Nanobody replacements against a bacterial DUF2914 domain-containing protein

The binder, a nanobody, covered a patch of β-strands and neighbouring loops on a bacterial DUF2914 domain-containing protein. The patch offered aromatic and aliphatic side chains, positive charges and backbone groups available for hydrogen bonding. All structures and binding outcomes here were computed predictions, and none was measured experimentally.

Target sequence: MRTYWSASLLVGAAIVFVSATARAQDPTQAGTAKAAATVEVSVGTAVADHAITGAAESFPKGTAKLFCLSKVTDAADTEIEHVWYKGDAEQGRVKLKVGGSPWRTYSSKTLGTDASGDWRCDVVQDGKVLQSVKFKVE

Starting nanobody: QVQLQESGGGLVQAGGSLRLSCAASAALSRFFRVGWYRQAPGKERAAAAAAWIDGETYAADSVKGRFTISRDNAKNTVYLQMNSLKPEDTAVYYCAAFDLTDPRYEYWGQGTQVTVSS

Co-folded model of the target and the binder:
Amino acid sequence: MRTYWSASLLVGAAIVFVSATARAQDPTQAGTAKAAATVEVSVGTAVADHAITGAAESFPKGTAKLFCLSKVTDAADTEIEHVWYKGDAEQGRVKLKVGGSPWRTYSSKTLGTDASGDWRCDVVQDGKVLQSVKFKVE
Amino acid sequence: QVQLQESGGGLVQAGGSLRLSCAASAALSRFFRVGWYRQAPGKERAAAAAAWIDGETYAADSVKGRFTISRDNAKNTVYLQMNSLKPEDTAVYYCAAFDLTDPRYEYWGQGTQVTVSS
Repeated sequence: MRTYWSASLLVGAAIVFVSATARAQDPTQAGTAKAAATVEVSVGTAVADHAITGAAESFPKGTAKLFCLSKVTDAADTEIEHVWYKGDAEQGRVKLKVGGSPWRTYSSKTLGTDASGDWRCDVVQDGKVLQSVKFKVE
Repeated sequence: QVQLQESGGGLVQAGGSLRLSCAASAALSRFFRVGWYRQAPGKERAAAAAAWIDGETYAADSVKGRFTISRDNAKNTVYLQMNSLKPEDTAVYYCAAFDLTDPRYEYWGQGTQVTVSS
């Protein structure tokens, strides 16, 4: 099953990096064996030769499309979701198969004219947020 | 529309080698990930090897050290070099390519049979 997002495609393939990377959130503290996947996640303006490009914590209004890239370790043959939020309002949810370890997959979000605000992309598995990356559109 | 054409499958003795080829009708730079997936009888299709656009690769634990994915961008072709083949590697092997900028688009070949006899 494929996930669907708007077909609008960013054309400016310019590549400038600033990483907005979040570490995997281990639900266990000291004293409990770790069983959860490890996740790295970032948001940027394109996916190109170096995977994510234009990674930042803030994007200008008028940005047409953003990409959420996750790298998932120790979760082969499972599914994750990318859940896009503007504030507390869910804006999109994309199911993504994890075919191995490590495994990179992505989703994208086409932004409308009223996209200014605080956003995040959550990486979710079995209802649990494994990792998240916050950004602004301004 | 992207088309993928596999070749190089066949019957091989255990311990032997095969090289699978996947010719794409578009530049490989259009894909976030390319890969070889396999489906053994009675099993679900699973990734055997994959390559991302930045050159990072993956091989499943069951084939690590034996299978190597590679690309020839000039020929728009993805390869799977399979060495030290085992009967457990018997499967239909599918080439797949996943669009760089729109995750709704994934492209699959028709599959090529690999049979490893003991």

Numbering runs sequentially along each chain and follows no antibody scheme. At the start, CDR1 and CDR2 gathered around the target's Trp103 and Arg104, while CDR3 lay against its Tyr106. Each trial made one replacement in the current lead, initially the starting nanobody.

1. Binder Asp102 in CDR3, whose backbone hydrogen-bonded to target Tyr106, was changed to Tyr. Predicted affinity was far lower than the current lead's. No reliable binding arrangement emerged, so contacts could not explain the loss, though a bulky ring may have disturbed the loop.

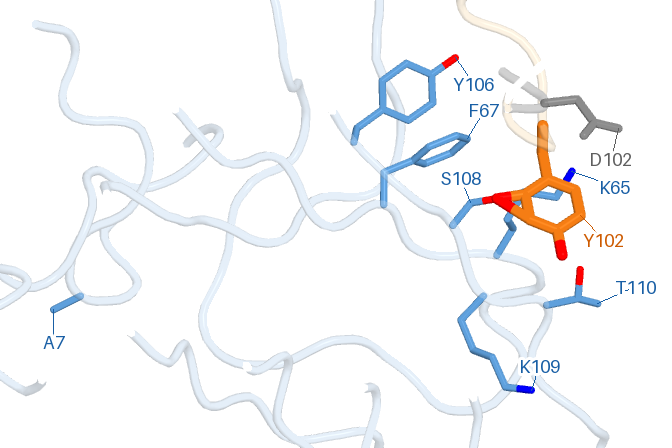
Asp102 to Tyr near target Lys65, Phe67 and Tyr106, with the old side chain gray, the new one orange and target residues blue. In every panel, a dashed line is a polar contact in that particular model; some don't hold up in repeat predictions, and the text doesn't count them.

2. Binder Arg104 in CDR3, which had no consistent contact with the target, was changed to Gly. This had little effect on predicted binding, and the current lead stayed. Gly made no steady contact either. Binder Thr101 lost its contact with target Phe67, and binder Asp102 its bond to target Tyr106, apparently at little cost.

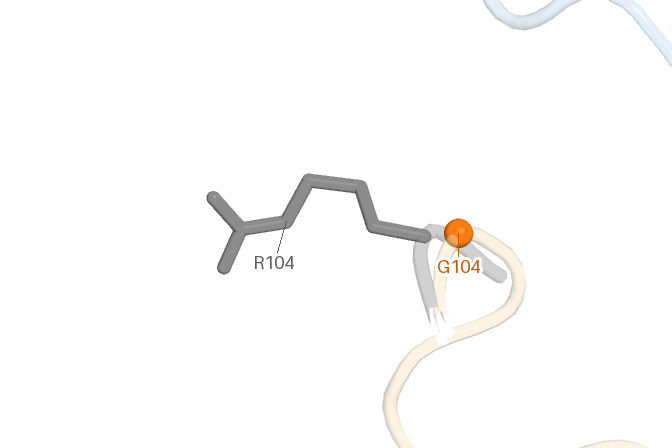
Binder Arg104 to Gly, with the old binder superimposed on the new pose and no target residue near enough to draw.

3. Binder Tyr58 in CDR2, which rested against target Gly100, Ser101 and Trp103, was changed to Phe. The variant was predicted to bind about as strongly as the current lead and was not kept. Phe retained the Gly100 and Trp103 contacts but not Ser101, while binder Ala47 reached target Gly99. The hydroxyl seemed dispensable.

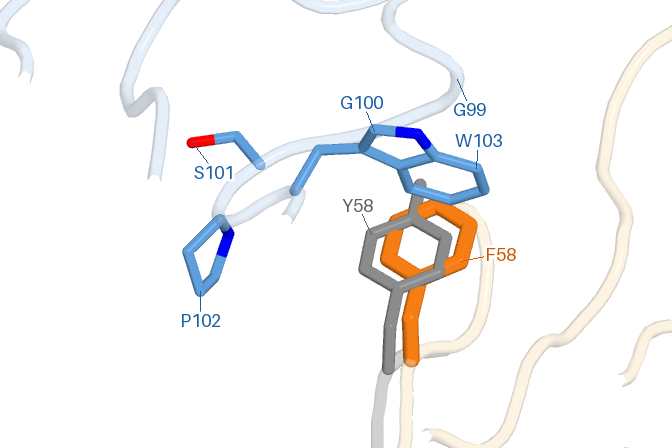
Tyr58 to Phe beside target Gly100, Ser101 and Trp103.

4. Binder Leu100 in CDR3, which touched target Val47 and bonded through its backbone to target Tyr106, was changed to Ala. In the model, this left the nanobody better at binding, and it became the current lead. Ala kept the backbone bond but gave up the Val47 packing, and binder Thr101 came away from target Phe67. Lost contacts did not explain a gain, but a smaller side chain may have let the loop settle more comfortably.

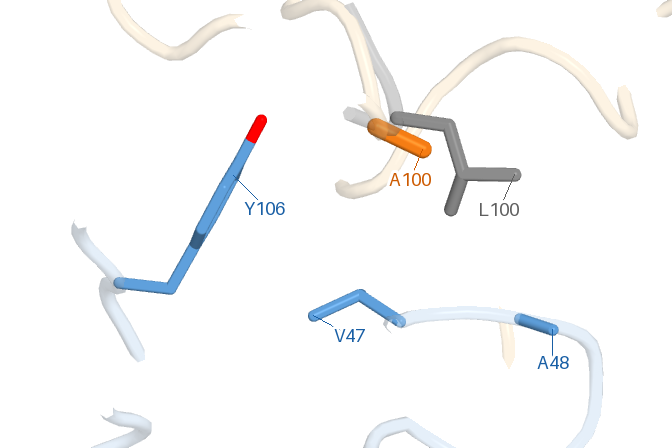
Leu100 to Ala near target Val47, Ala48 and Tyr106.

5. Binder Asp54 in CDR2, which touched target His50 and formed a salt bridge with target Arg104, was changed to Tyr. With this replacement, the target was expected to be held far more weakly, and the model gave no dependable placement. Removing the negative charge, adding bulk, or both could have been responsible.

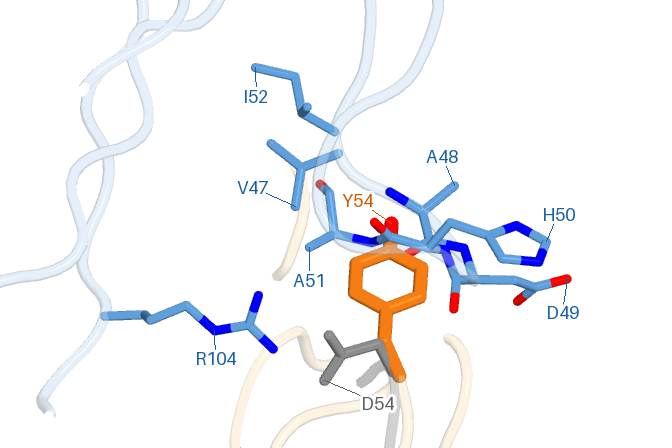
Asp54 to Tyr near target His50 and Arg104, with the variant superimposed on the earlier design's pose.

6. Binder Phe32 in CDR1, nestled among target Val47, Leu69, Arg104, Thr105 and Tyr106, was changed to Leu. Computed affinity fell far below the current lead's, and the binding arrangement was uncertain. Leu was still hydrophobic, but probably could not fill the space as a broad, flat ring did.

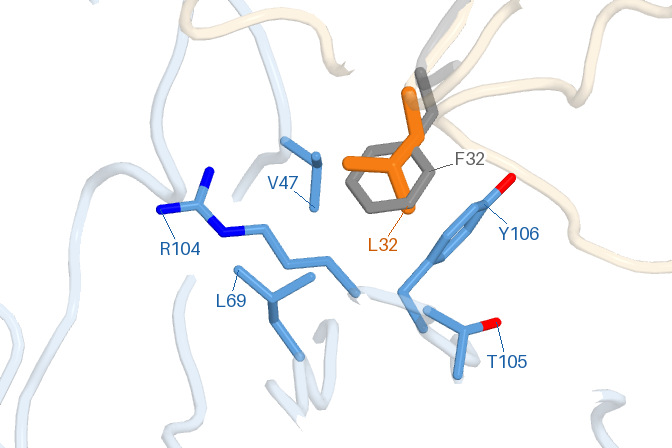
Phe32 to Leu among target Val47, Leu69, Arg104, Thr105 and Tyr106.

7. Binder Pro103 in CDR3, which lay against target Tyr106 and Ser107, was changed to Glu. This greatly improved predicted binding, and the variant became the current lead, with Ala100 carried along. Glu kept those contacts, reached target Val94 and hydrogen-bonded to the side chain and backbone of target Ser108. Its own backbone bonded to Tyr106, while that of binder Ala100 stopped doing so. The gain probably came from both a backbone NH, which proline lacks, and a long side chain able to accept hydrogen bonds.

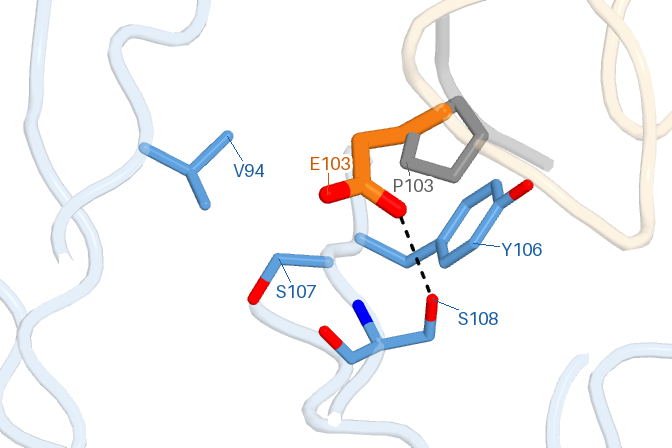
Pro103 to Glu beside target Val94, Tyr106, Ser107 and Ser108.

8. Binder Glu56 in CDR2, which both packed against target Arg104 and formed a salt bridge with it, was changed to Asp. The variant was predicted to bind far less strongly than the current lead. The salt bridge survived but the packing did not, suggesting that charge alone was insufficient and Glu's extra methylene mattered.

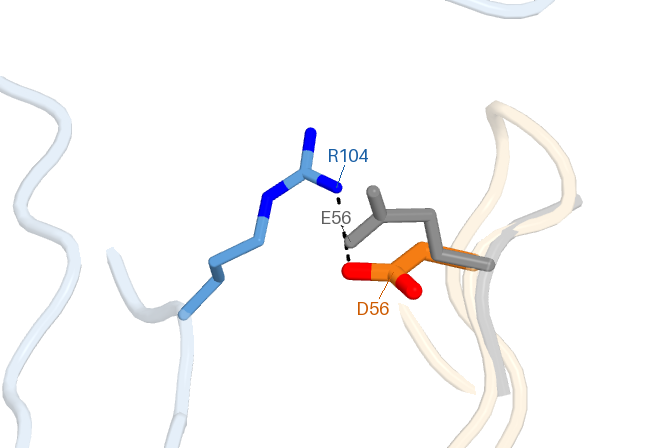
Glu56 to Asp beside target Arg104, with the old binder superimposed on the new pose.

9. Binder Glu103, which touched target Val94 and Ser107 and bonded to Tyr106 and Ser108, was changed to Val. In the model, this left the nanobody worse at binding. Val kept the packing and backbone bond with Tyr106 and touched target Leu96, but lost Val94, Ser107 and Ser108. Glu's advantage therefore seemed to extend beyond the backbone NH to its polar side chain.

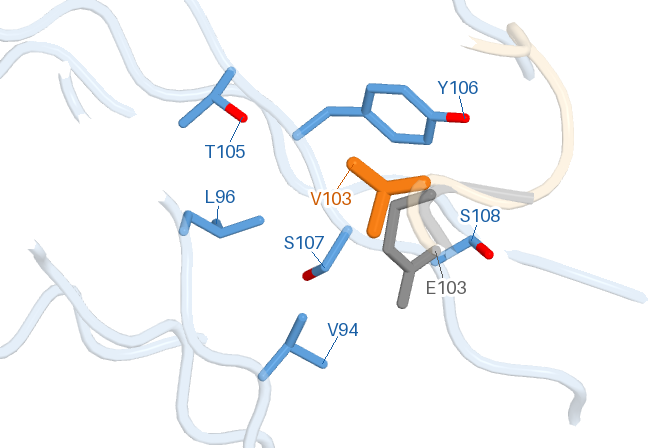
Glu103 to Val near target Val94, Leu96, Tyr106 and Ser108.

10. Binder Phe32, still seated among target Val47, Leu69 and Arg104 through Tyr106, was changed to Ile. The expected hold on the target was far weaker, with no trustworthy placement. Like Leu, Ile probably lacked the size and flat shape that the site required.

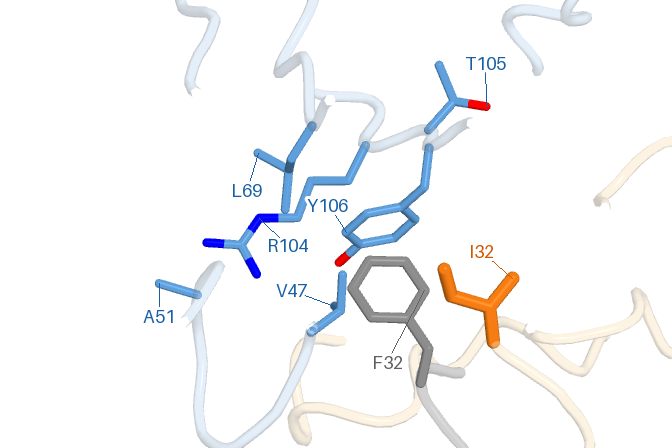
Phe32 to Ile among target Val47, Leu69, Arg104 and Tyr106.

11. Binder Thr101 in CDR3, whose backbone bonded to target Lys65 and Tyr106, was changed to Tyr. Predicted affinity was about the same, and the current lead stayed. The backbone bonds persisted and the ring added no contact, suggesting that this position worked mainly through its main chain.

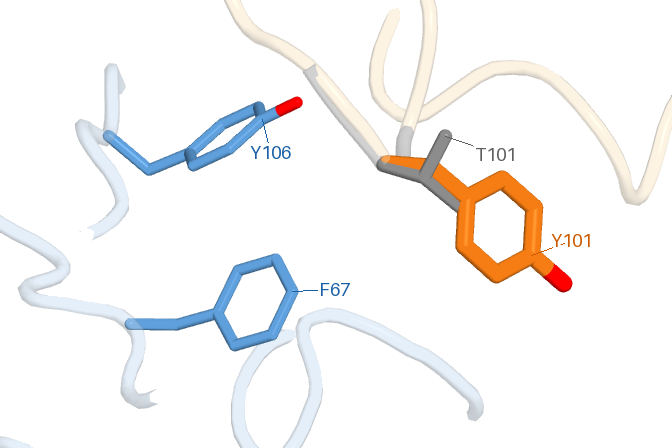
Thr101 to Tyr near target Phe67 and Tyr106.

12. Binder Arg33 in CDR1, which lay against target Trp103 and hydrogen-bonded to the backbone of target Arg104, was changed to Leu. This sharply weakened predicted binding. Leu still touched Trp103 but could not supply the hydrogen bond. Binder Thr101 also lost its bonds to target Lys65 and Tyr106, and binder Glu103 left target Val94, so Arg33 may have helped hold CDR3 in position.

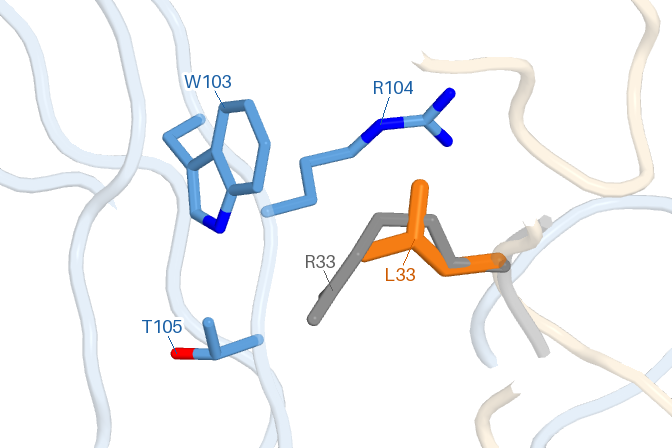
Arg33 to Leu beside target Trp103, Arg104 and Thr105.

13. Binder Phe32, with its contacts to target Val47, Leu69 and Arg104 through Tyr106, was again changed to Leu, now with Glu103 present. The variant was predicted to bind far less strongly than the current lead. Leu touched only Tyr106, and the backbones of binder Thr101, Asp102 and Glu103 all lost their bonds to that residue. The ring seemed to support the adjoining CDR3 contacts as well as its own.

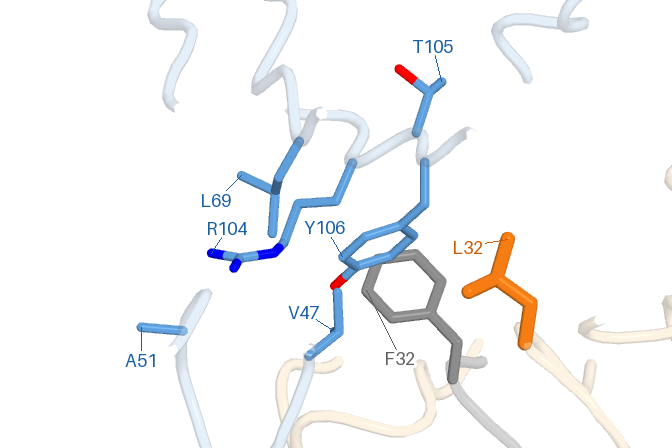
Phe32 to Leu near target Val47, Leu69 and Tyr106.

14. Binder Tyr58, still against target Gly100, Ser101 and Trp103, was changed to Ser. In the model, this left the nanobody far worse at binding. Ser bonded to the backbone of target Ser101 and Pro102 but left Trp103, and the binder shifted. New CDR2 contacts, including a salt bridge from Glu56 to target Lys71, came with the loss of binder Thr101's backbone bonds. Since Phe had been tolerated, the ring was probably what mattered.

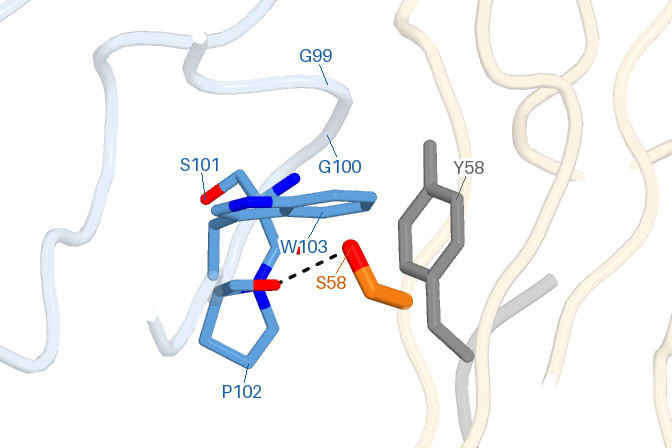
Tyr58 to Ser near target Ser101, Pro102 and Trp103.

15. Binder Arg33, which contacted target Trp103 and the backbone of target Arg104, was changed to His. The target was expected to be held far more weakly. His only grazed those residues, the binder moved, and its Thr101 and Asp102 lost their backbone bonds to the target. Neither Leu nor His seemed to match Arg's combination of reach and hydrogen bonding.

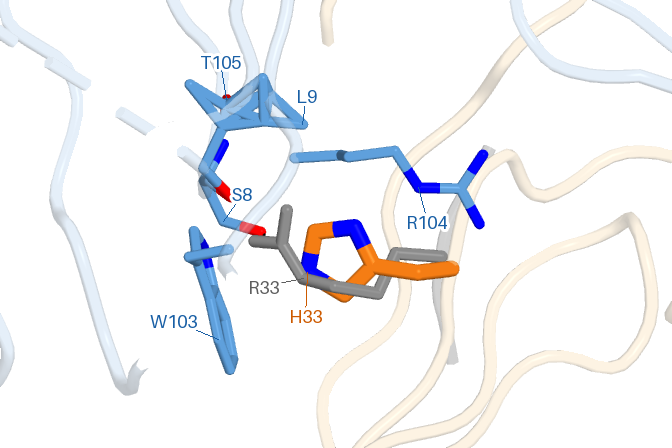
Arg33 to His near target Trp103, Arg104 and Thr105.

16. Binder Thr101, bonded through its backbone to target Lys65 and Tyr106, was changed to Leu. Computed affinity was essentially unchanged, and the current lead stayed. Only the Lys65 bond remained, but as with Tyr, side-chain identity seemed to matter little.

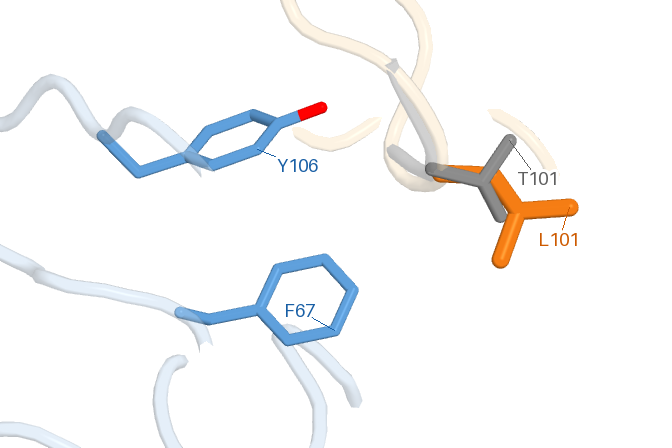
Thr101 to Leu near target Phe67 and Tyr106.

17. Binder Ala100, in only faint contact with target Val47, Phe67 and Tyr106, was changed to Val. This greatly weakened predicted binding. Val packed against Val47 and restored the backbone bond to Tyr106, but binder Glu103 lost its bonds to target Ser108. As Leu had also fared worse than Ala, extra bulk here probably pulled the loop out of its preferred position.

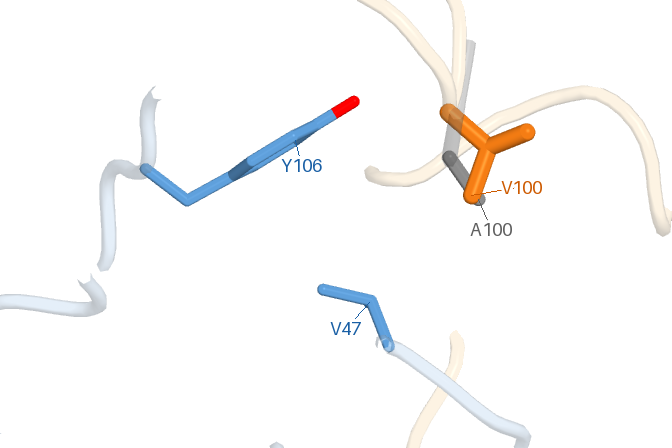
Ala100 to Val beside target Val47 and Tyr106.

The best design overall came from trial 7 and carried Leu100 to Ala and Pro103 to Glu. It was predicted to bind far better than the starting nanobody, with a confidently modelled interface.

Final nanobody: QVQLQESGGGLVQAGGSLRLSCAASAALSRFFRVGWYRQAPGKERAAAAAAWIDGETYAADSVKGRFTISRDNAKNTVYLQMNSLKPEDTAVYYCAAFDATDERYEYWGQGTQVTVSS

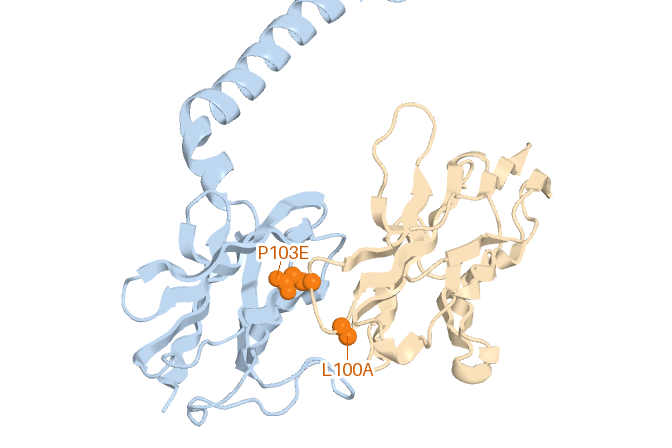
The final complex, with the target pale blue, the binder pale orange and side chains that differ from the start as orange spheres.

The predictions favored a binder anchored on the target's stretch from Trp103 to Ser108. On the binder, they called for Phe32 among target Val47, Leu69 and Tyr106, Arg33 reaching the backbone of target Arg104, and an aromatic ring at position 58 against target Trp103. Binder Trp52 also contacted this region but was never varied. The side chain of target Arg104 was best met by the acidic pair Asp54 and Glu56, with Glu's full length preserved.

In CDR3, the predictions favored backbone bonding to target Tyr106, a small Ala at position 100, Asp rather than Tyr at 102, and Glu at 103 reaching target Ser108. Binder positions 101 and 104 tolerated the replacements tried. The changes to avoid were removing the rings at 32 or 58, shortening the side chains at 33 or 56, placing Tyr at 54, and adding bulk at 100, even where that bulk made a new contact.